Mutations in a minibinder against a Halomicrobium salinisoli universal stress protein

The target was a universal stress protein from Halomicrobium salinisoli.

Target sequence: MDAILCAVDGSDRASEAFERALEIAEVTRADLHLLHVVDRTRVGEPALSSGELLVIEREDEGRELLERLADRAREAGVDVETRTCRGDPADEVLRQTEAADADLLVLGARGTDHEERLGTVTRRVCGTCDRRLMVV

Starting binder: QFSDLFIAFLLEILKSGDRKTVEKEVERIAEENGFNIELLRRLVESMKKSKFVIIDPEDLKELFKEDGDDESLEEFWKKNPYGKKPSEEELQ

Here is the predicted structure of the unmutated complex.
């Protein structure tokens, strides 16, 4: 196992997914790729300046999250790379999994809401992914 | 091929309740692959407490329909051909 990609969004399930990905990377010495995607379709467009400020805020939050997780991975001795993207989360997760040539893609079962349902992004990735997938 | 064997090992260990058998397999896998055995033990213990599904790409399209129906986490955990939702006894 050479590379693991883990997509994160700050949810509890994504945090658990990160911990599993990190533990596997520690054992296998795989490179860990952390991805955060800002979904522009979720910020709305009623006022252009308001929409752009929300995207910038989301990017800043994602960057801070990735920095915390990368620091944790480095403390565990794991080689880690981070990336923030704008776009459709399912499409970007799939694209970045291929770009990293990940042997394992790790996702949380749901996003930032607390519903007991499978997240829309995770379900769409599961239906299309051509790599081994771990859902946590 | 390495990834396949490692994943099969994890799934087999998670099904076993016998601590002696589990430890014997952990030692074997660590030696065969040059893994740090303490890290492997921690991974095994962590995975026993976790809810997760591991899905091979050949199975993904058949297991996941794109017809738009919402799916509960309980129904999702049932679809995994390699594992089941952990029992309350298997969770700490």
């Amino acid at each position: 196992m050479d590379a693991i990609l883990c997509a994160v969004d700050g949810s509890d399930r994504a945090s658990e997914a990160f911990e599993r990905a990190l533990e596997i990377a520690e054992v296998t010495r795989a490179d860990l790729h952390l991805l955060h995607v800002v979904d522009r379709t979720r910020v709305g467009e009623p006022a252009l300046s308001s929409g752009e400020l929300l995207v910038i805020e989301r990017e800043d939050e994602g960057r801070e999250l990735l920095e915390r997780l990368a620091d944790r991975a480095r403390e565990a001795g794991v080689d880690v790379e981070t990336r923030t993207c704008r776009g459709d989360p399912a499409d970007e997760v799939l694209r970045q999994t291929e770009a990293a040539d990940a042997d394992l893609l790790v996702l949380g079962a749901r996003g930032t809401d607390h519903e007991e349902r499978l997240g829309t992004v995770t379900r769409r990735v599961c239906g299309t992914c051509d790599r081994r997938l771990m859902v946590v | 091929q390495f990834s396949d064997l490692f994943i099969a090992f994890l799934l087999e260990i998670l099904k076993s309740g016998d601590r002696k058998t589990v430890e014997k397999e952990v030692e074997r896998i660590a030696e065969e692959n040059g893994f740090n055995i303490e890290l492997l033990r921690r991974l095994v213990e962590s995975m026993k407490k976790s809810k997760f599904v591991i899905i091979d790409p050949e199975d993904l399209k058949e297991l996941f329909k794109e017809d738009g129906d919402d799916e509960s986490l309980e129904e999702f955990w049932k679809k995994n051909p390699y594992g089941k939702k952990p029992s309350e006894e298997e969770l700490q």

All structures and effects described here were computed, with each outcome decided by a prediction rather than an assay.

1. Binding with F35Y and F64D was predicted to hold at the level of the starting binder, the initial reference. In the binder loop at position 35, tyrosine lay against target V27 and T28 as phenylalanine had, so the added hydroxyl appeared tolerable. In the binder's fourth helix, D64 touched target G127, whereas F64 had covered C126. Neither mutation was retained.

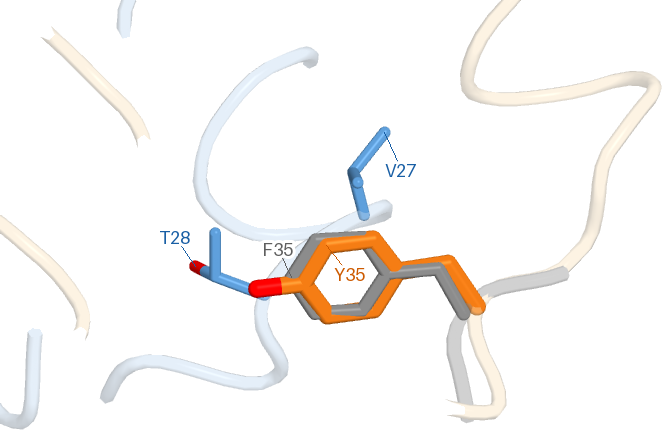
F35Y beside target V27 and T28, with the old side chain in gray, the new one in orange and target residues in blue. Throughout, dashed lines are the polar contacts of just the one model drawn; the discussion ignores those that don't recur across predictions.

2. For F35H with F52Y, predicted binding became far worse. The smaller, more polar H35 lost its hold on target V27 and T28, while Y52, in another binder loop, preserved the contacts with target M134 and V136. The binder's first helix also loosened: D4 and I7 left target R132, and F6 left T28. This suggested that position 35 helped seat the region, although the two mutations were not separated. Both were discarded.

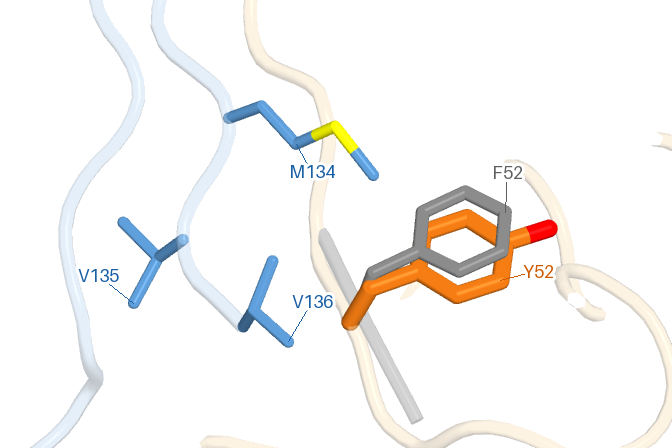
F52Y with target M134, V135 and V136.

3. The variant carrying F35W and E71D was expected to keep the affinity of the reference. W35 stayed against target V27 and T28 and added a hydrogen bond to the V27 backbone, showing room for a larger ring. In the binder's fifth helix, D71 lost the backbone hydrogen bond that E71 had made with target L118, and nearby F76 left target V135. Gains and losses may have cancelled, and the reference stood.

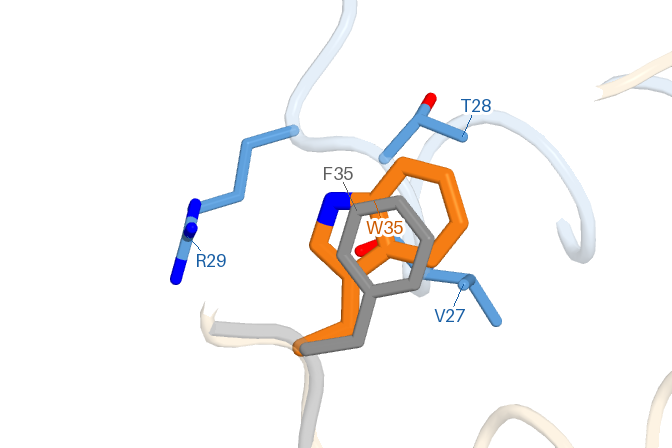
F35W with target V27, T28 and R29.

4. Under F2G and V53I, the modelled interface became neither stronger nor weaker. Removing the ring at the start of the binder's first helix reduced its contact with target M1 and T28 to a slight brush with M1. In the binder's strand, I53 kept the backbone hydrogen bond to target V135 and added packing against it, consistent with the preference of both valine and isoleucine for strands. The pair was not adopted.

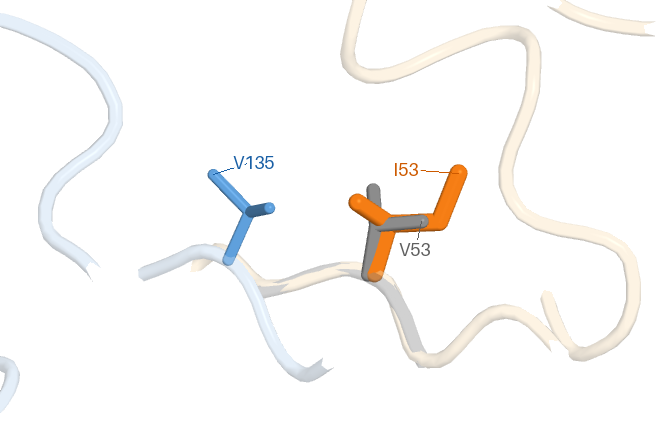
V53I with target V135.

5. Predicted binding held with E71Q. Binder Q71 made the same backbone hydrogen bond to target L118 as the glutamate had. Because that bond involved only main-chain atoms, the negative charge was apparently dispensable. The reference kept E71.

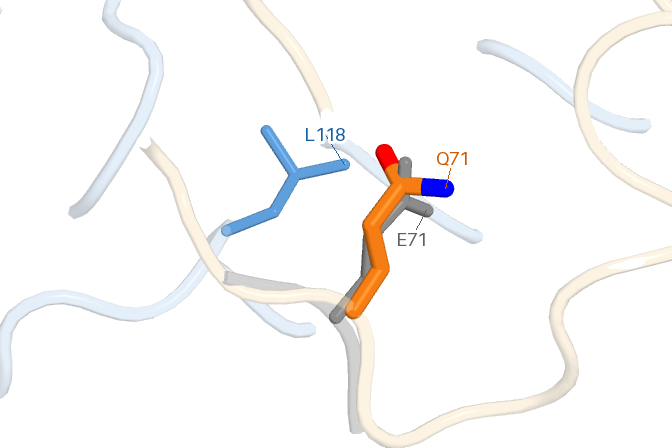
E71Q with target L118.

6. In the case of L40F with L43E, computed binding got much worse, and the binder could no longer be placed on the target with confidence. Both positions lay in its third helix. In the reference, L40 only grazed target V27, whereas L43 nestled among E23, I24 and V27. A glutamate there would plausibly bury a charge against nonpolar side chains and next to the like-charged E23, but crowding by F40 could not be excluded. The mutant was dropped.

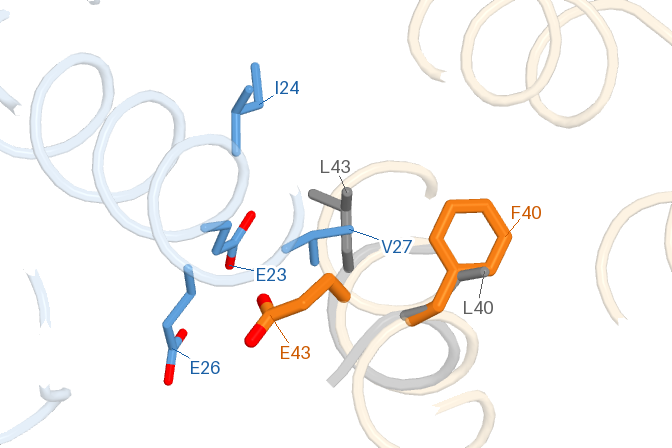
L43E and L40F with target E23, I24, E26 and V27.

7. The E90L variant was predicted to match the reference in affinity. Position 90 lay in the binder's C-terminal tail, where neither glutamate nor leucine made lasting contact with the target. The added hydrophobic surface thus had no evident partner, and it was not kept.

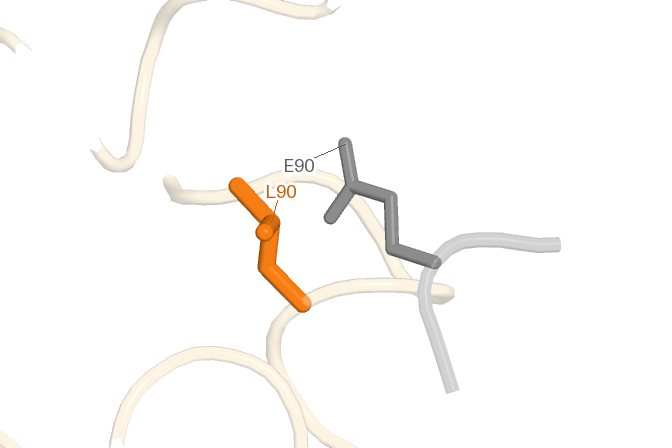
E90L, with the old binder laid onto the new pose and no target residue close enough to be drawn.

8. Under F2L, the predicted strength of the interface was essentially unchanged. Binder F2 had rested on target M1 and T28. The leucine instead touched target D2, I4, T28 and L104 and formed a backbone hydrogen bond to D2. This end of the first helix seemed able to settle in different ways at little cost or benefit, and F2 remained.

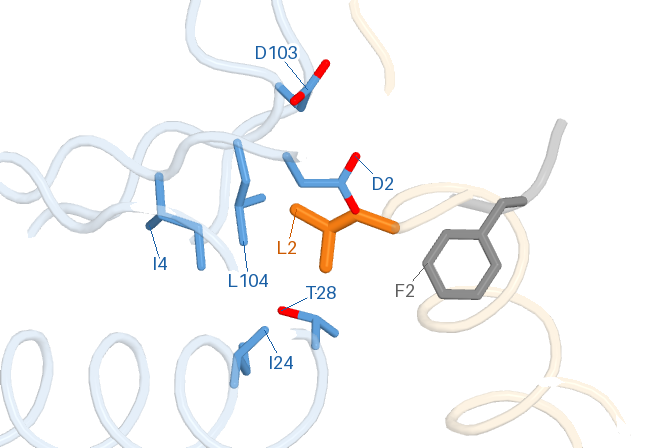
F2L, with the old binder laid onto the new pose, beside target D2, I4, I24, T28, D103 and L104.

9. Binding with F35Y and L60S was predicted to improve. Binder Y35 kept the contact with target V27 but not T28. In the fourth helix, L60 had lain against target C126 and C129, and the smaller serine sat by G127. Elsewhere, binder I55, F64 and W77 gained contacts with target L133, G127 and R13, respectively, while F52 left target M134 and D69 lost its backbone bond to target R123. A small side chain may have let the fourth helix settle better, but neither mutation was tested alone. This mutant became the reference.

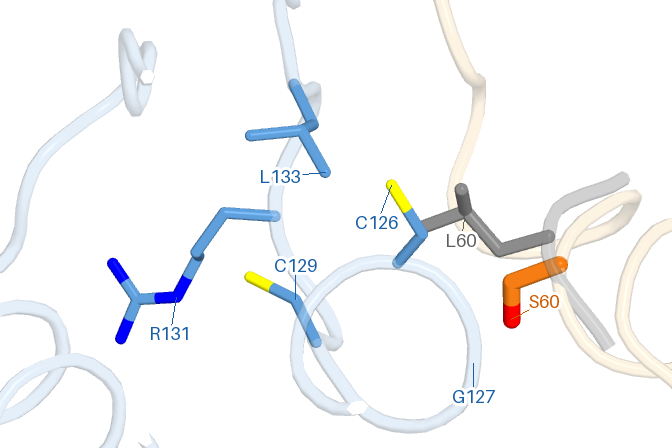
L60S with target C126, G127, C129, R131 and L133.

10. As for D70E, modelled binding stayed at the level of the new reference. At the start of the binder's fifth helix, glutamate preserved the aspartate's salt bridge to target R117 and also lay against that residue. Either acid apparently reached the flexible arginine adequately, and D70 was left in place.

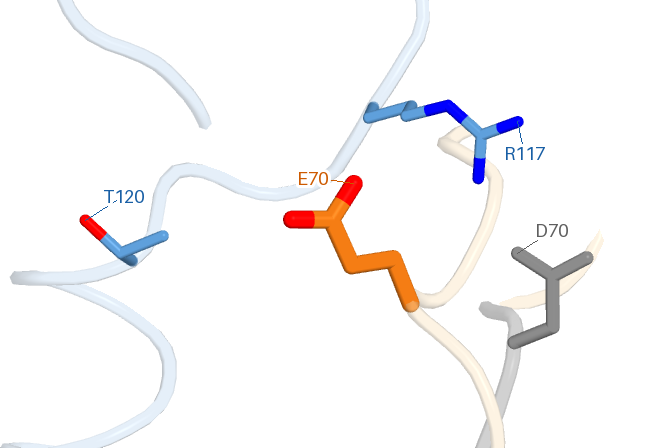
D70E with target R117 and T120.

11. The I7D variant was expected to retain the affinity of the reference. In the binder's first helix, I7 had contacted target M1 and R132. The aspartate formed a salt bridge with R132, but binder D4 lost its own bridge to that arginine. One acidic partner seemed simply to have replaced another, and the mutation was not carried forward.

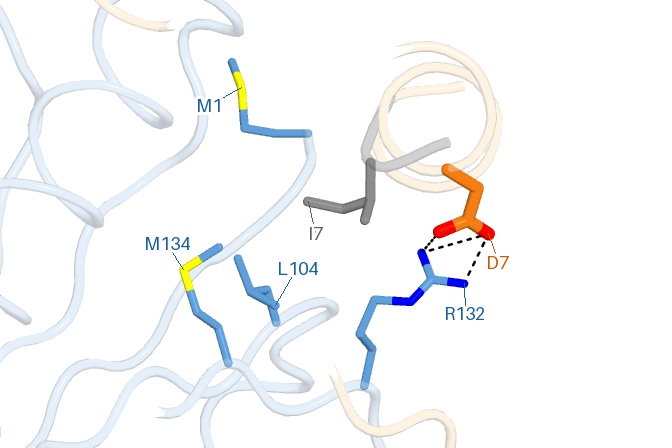
I7D with target M1, L104, R132 and M134.

12. Under K65D, the computed interface was about as strong as before. This binder loop position lost its backbone hydrogen bond to target R123, and D65 found no stable partner. Binder E71 formed a salt bridge with R123, which may have compensated. The charge reversal was not retained.

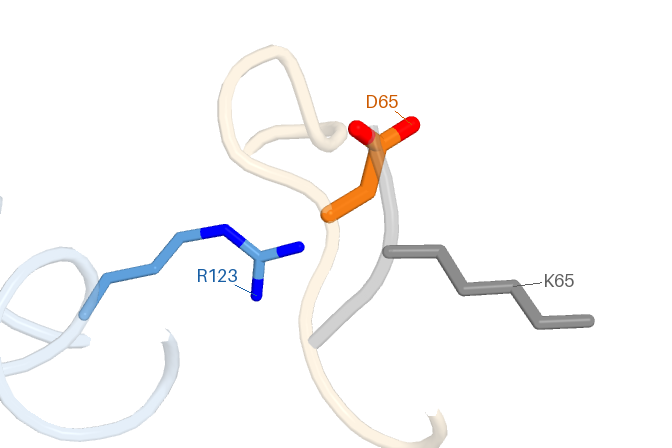
K65D with target R123.

13. Binding with M47E and S60Y was predicted to worsen sharply. In the binder's third helix, M47 had lain against target R20 and M134. E47 formed a salt bridge with R20, but it gave up M134 and brought a negative charge close to target E23. Y60 touched target C126 and L133 instead of G127, and binder I55 lost its side-chain contact with L133. Charge repulsion, lost nonpolar packing or the bulk of the tyrosine could each have contributed. Both mutations were discarded.

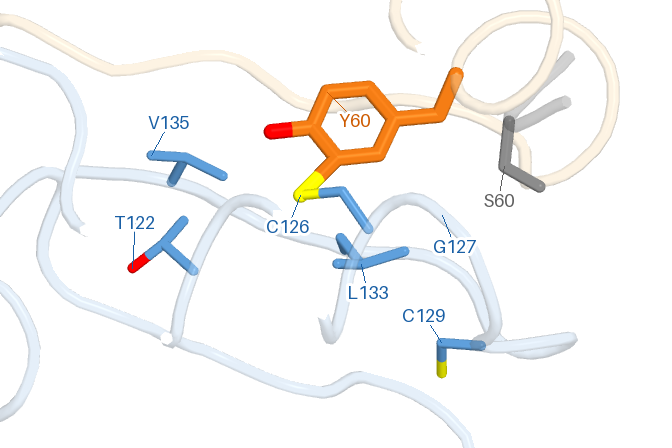
S60Y with target T122, C126, G127, C129, L133 and V135.

14. For I7F with S46D, predicted binding stayed where it was. Binder F7 kept target M1 and R132 and extended to I24 and L104. In the third helix, D46 exchanged the serine's hydrogen bond to target E23 for a salt bridge with target R20, while its charge remained close to E23. An acid near this oppositely charged pair was therefore tolerated in this mutant, perhaps because attraction or the larger F7 offset the repulsion. The reference was unchanged.

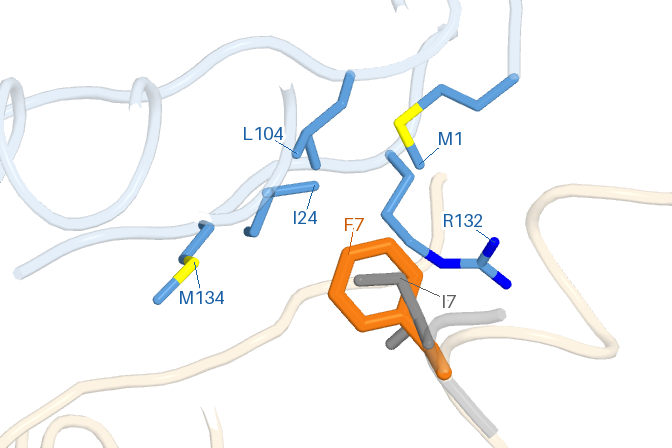
I7F with target M1, I24, L104, R132 and M134.

15. The F2L variant, now built on mutant 9, was predicted to keep the affinity of that reference. Binder F2 had touched only target M1 in this background, and L2 lay against target I4 and I24. The partners differed from those in mutant 8 while the outcome did not, supporting the view that position 2 was permissive. F2 again remained.

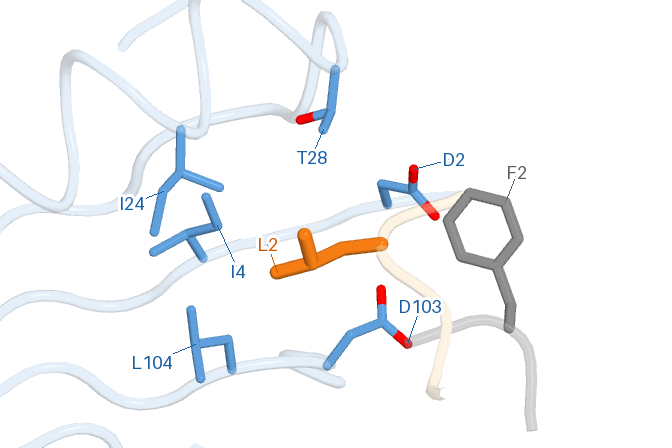
F2L, with the old binder laid onto the new pose, shown with target D2, I4, I24, T28, D103 and L104.

16. Under L39S, the modelled interface neither strengthened nor weakened. In the binder's third helix, L39 had rested against target E26, and the serine touched both E26 and V27. Binder L40 also gained contact with V27, and binder R42 formed a salt bridge with E26. Leucine was apparently not essential beside this charged residue, but the mutation was not adopted.

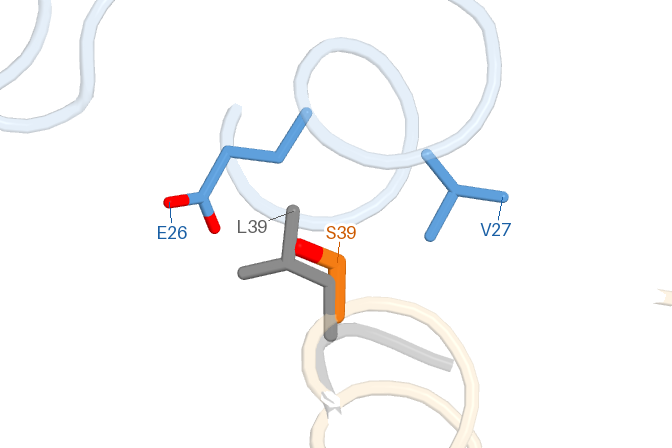
L39S with target E26 and V27.

17. Predicted binding improved with W77V. In the binder's fifth helix, W77 had contacted target R13, A109 and V136, whereas valine made no persistent contact. Elsewhere, binder S46 gained a hydrogen bond to target R20, M47 reached I24, and F52 regained M134. Binder I55, D56 and S60 lost side-chain contacts with target L133, R132 and G127, respectively. Removing the bulky ring may have let the third helix and the following loop seat better, although the contacts alone did not explain the gain. The mutation was retained.

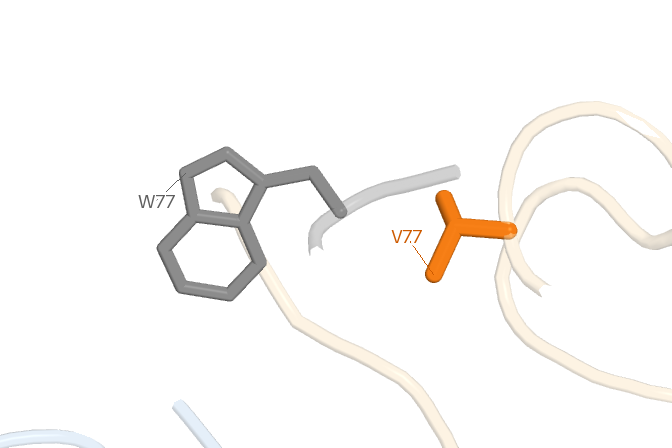
W77V, with the old binder laid onto the new pose and no target residue near enough to be drawn.

Mutant 17, carrying F35Y, L60S and W77V, was the best design overall. It was predicted to bind far better than the starting binder, with a confidently modelled interface.

Final binder: QFSDLFIAFLLEILKSGDRKTVEKEVERIAEENGYNIELLRRLVESMKKSKFVIIDPEDSKELFKEDGDDESLEEFVKKNPYGKKPSEEELQ

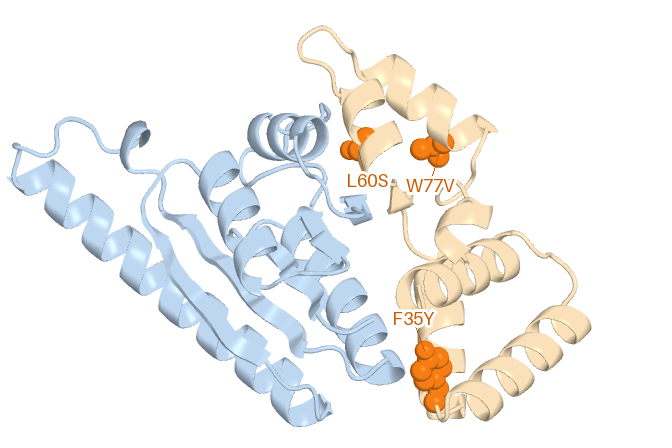
The final complex, with the target in pale blue, the binder in pale orange and the side chains that differ from the start as orange spheres.

The predictions favored nonpolar coverage of the target helix bearing I24, V27 and T28, supplied by binder F6, L43 and a large aromatic residue at position 35, where phenylalanine, tyrosine and tryptophan were all accommodated. Binder M47, F52 and I54 extended this coverage over target M134 and V136, and the backbones of binder V53 and I55 paired with target V135 and L133. Around this core, the best design placed binder S46 and S50 at target R20, the acidic D4 and D70 at target R132 and R123, and the basic K61 at target D130.

Small side chains were favored at two binder positions: valine in place of tryptophan at 77 and, less certainly, serine at 60, which in the best design hydrogen-bonded to the backbone of target C126. Extra contacts or charge changes at binder positions 2, 7, 65, 70 and 71 brought no predicted benefit. The combinations to avoid were H35 with Y52, F40 with E43, and E47 with Y60. Each put a more polar or charged residue into the nonpolar core, so the predictions favored keeping positions 35, 43 and 47 hydrophobic, although none of those substitutions was tested alone.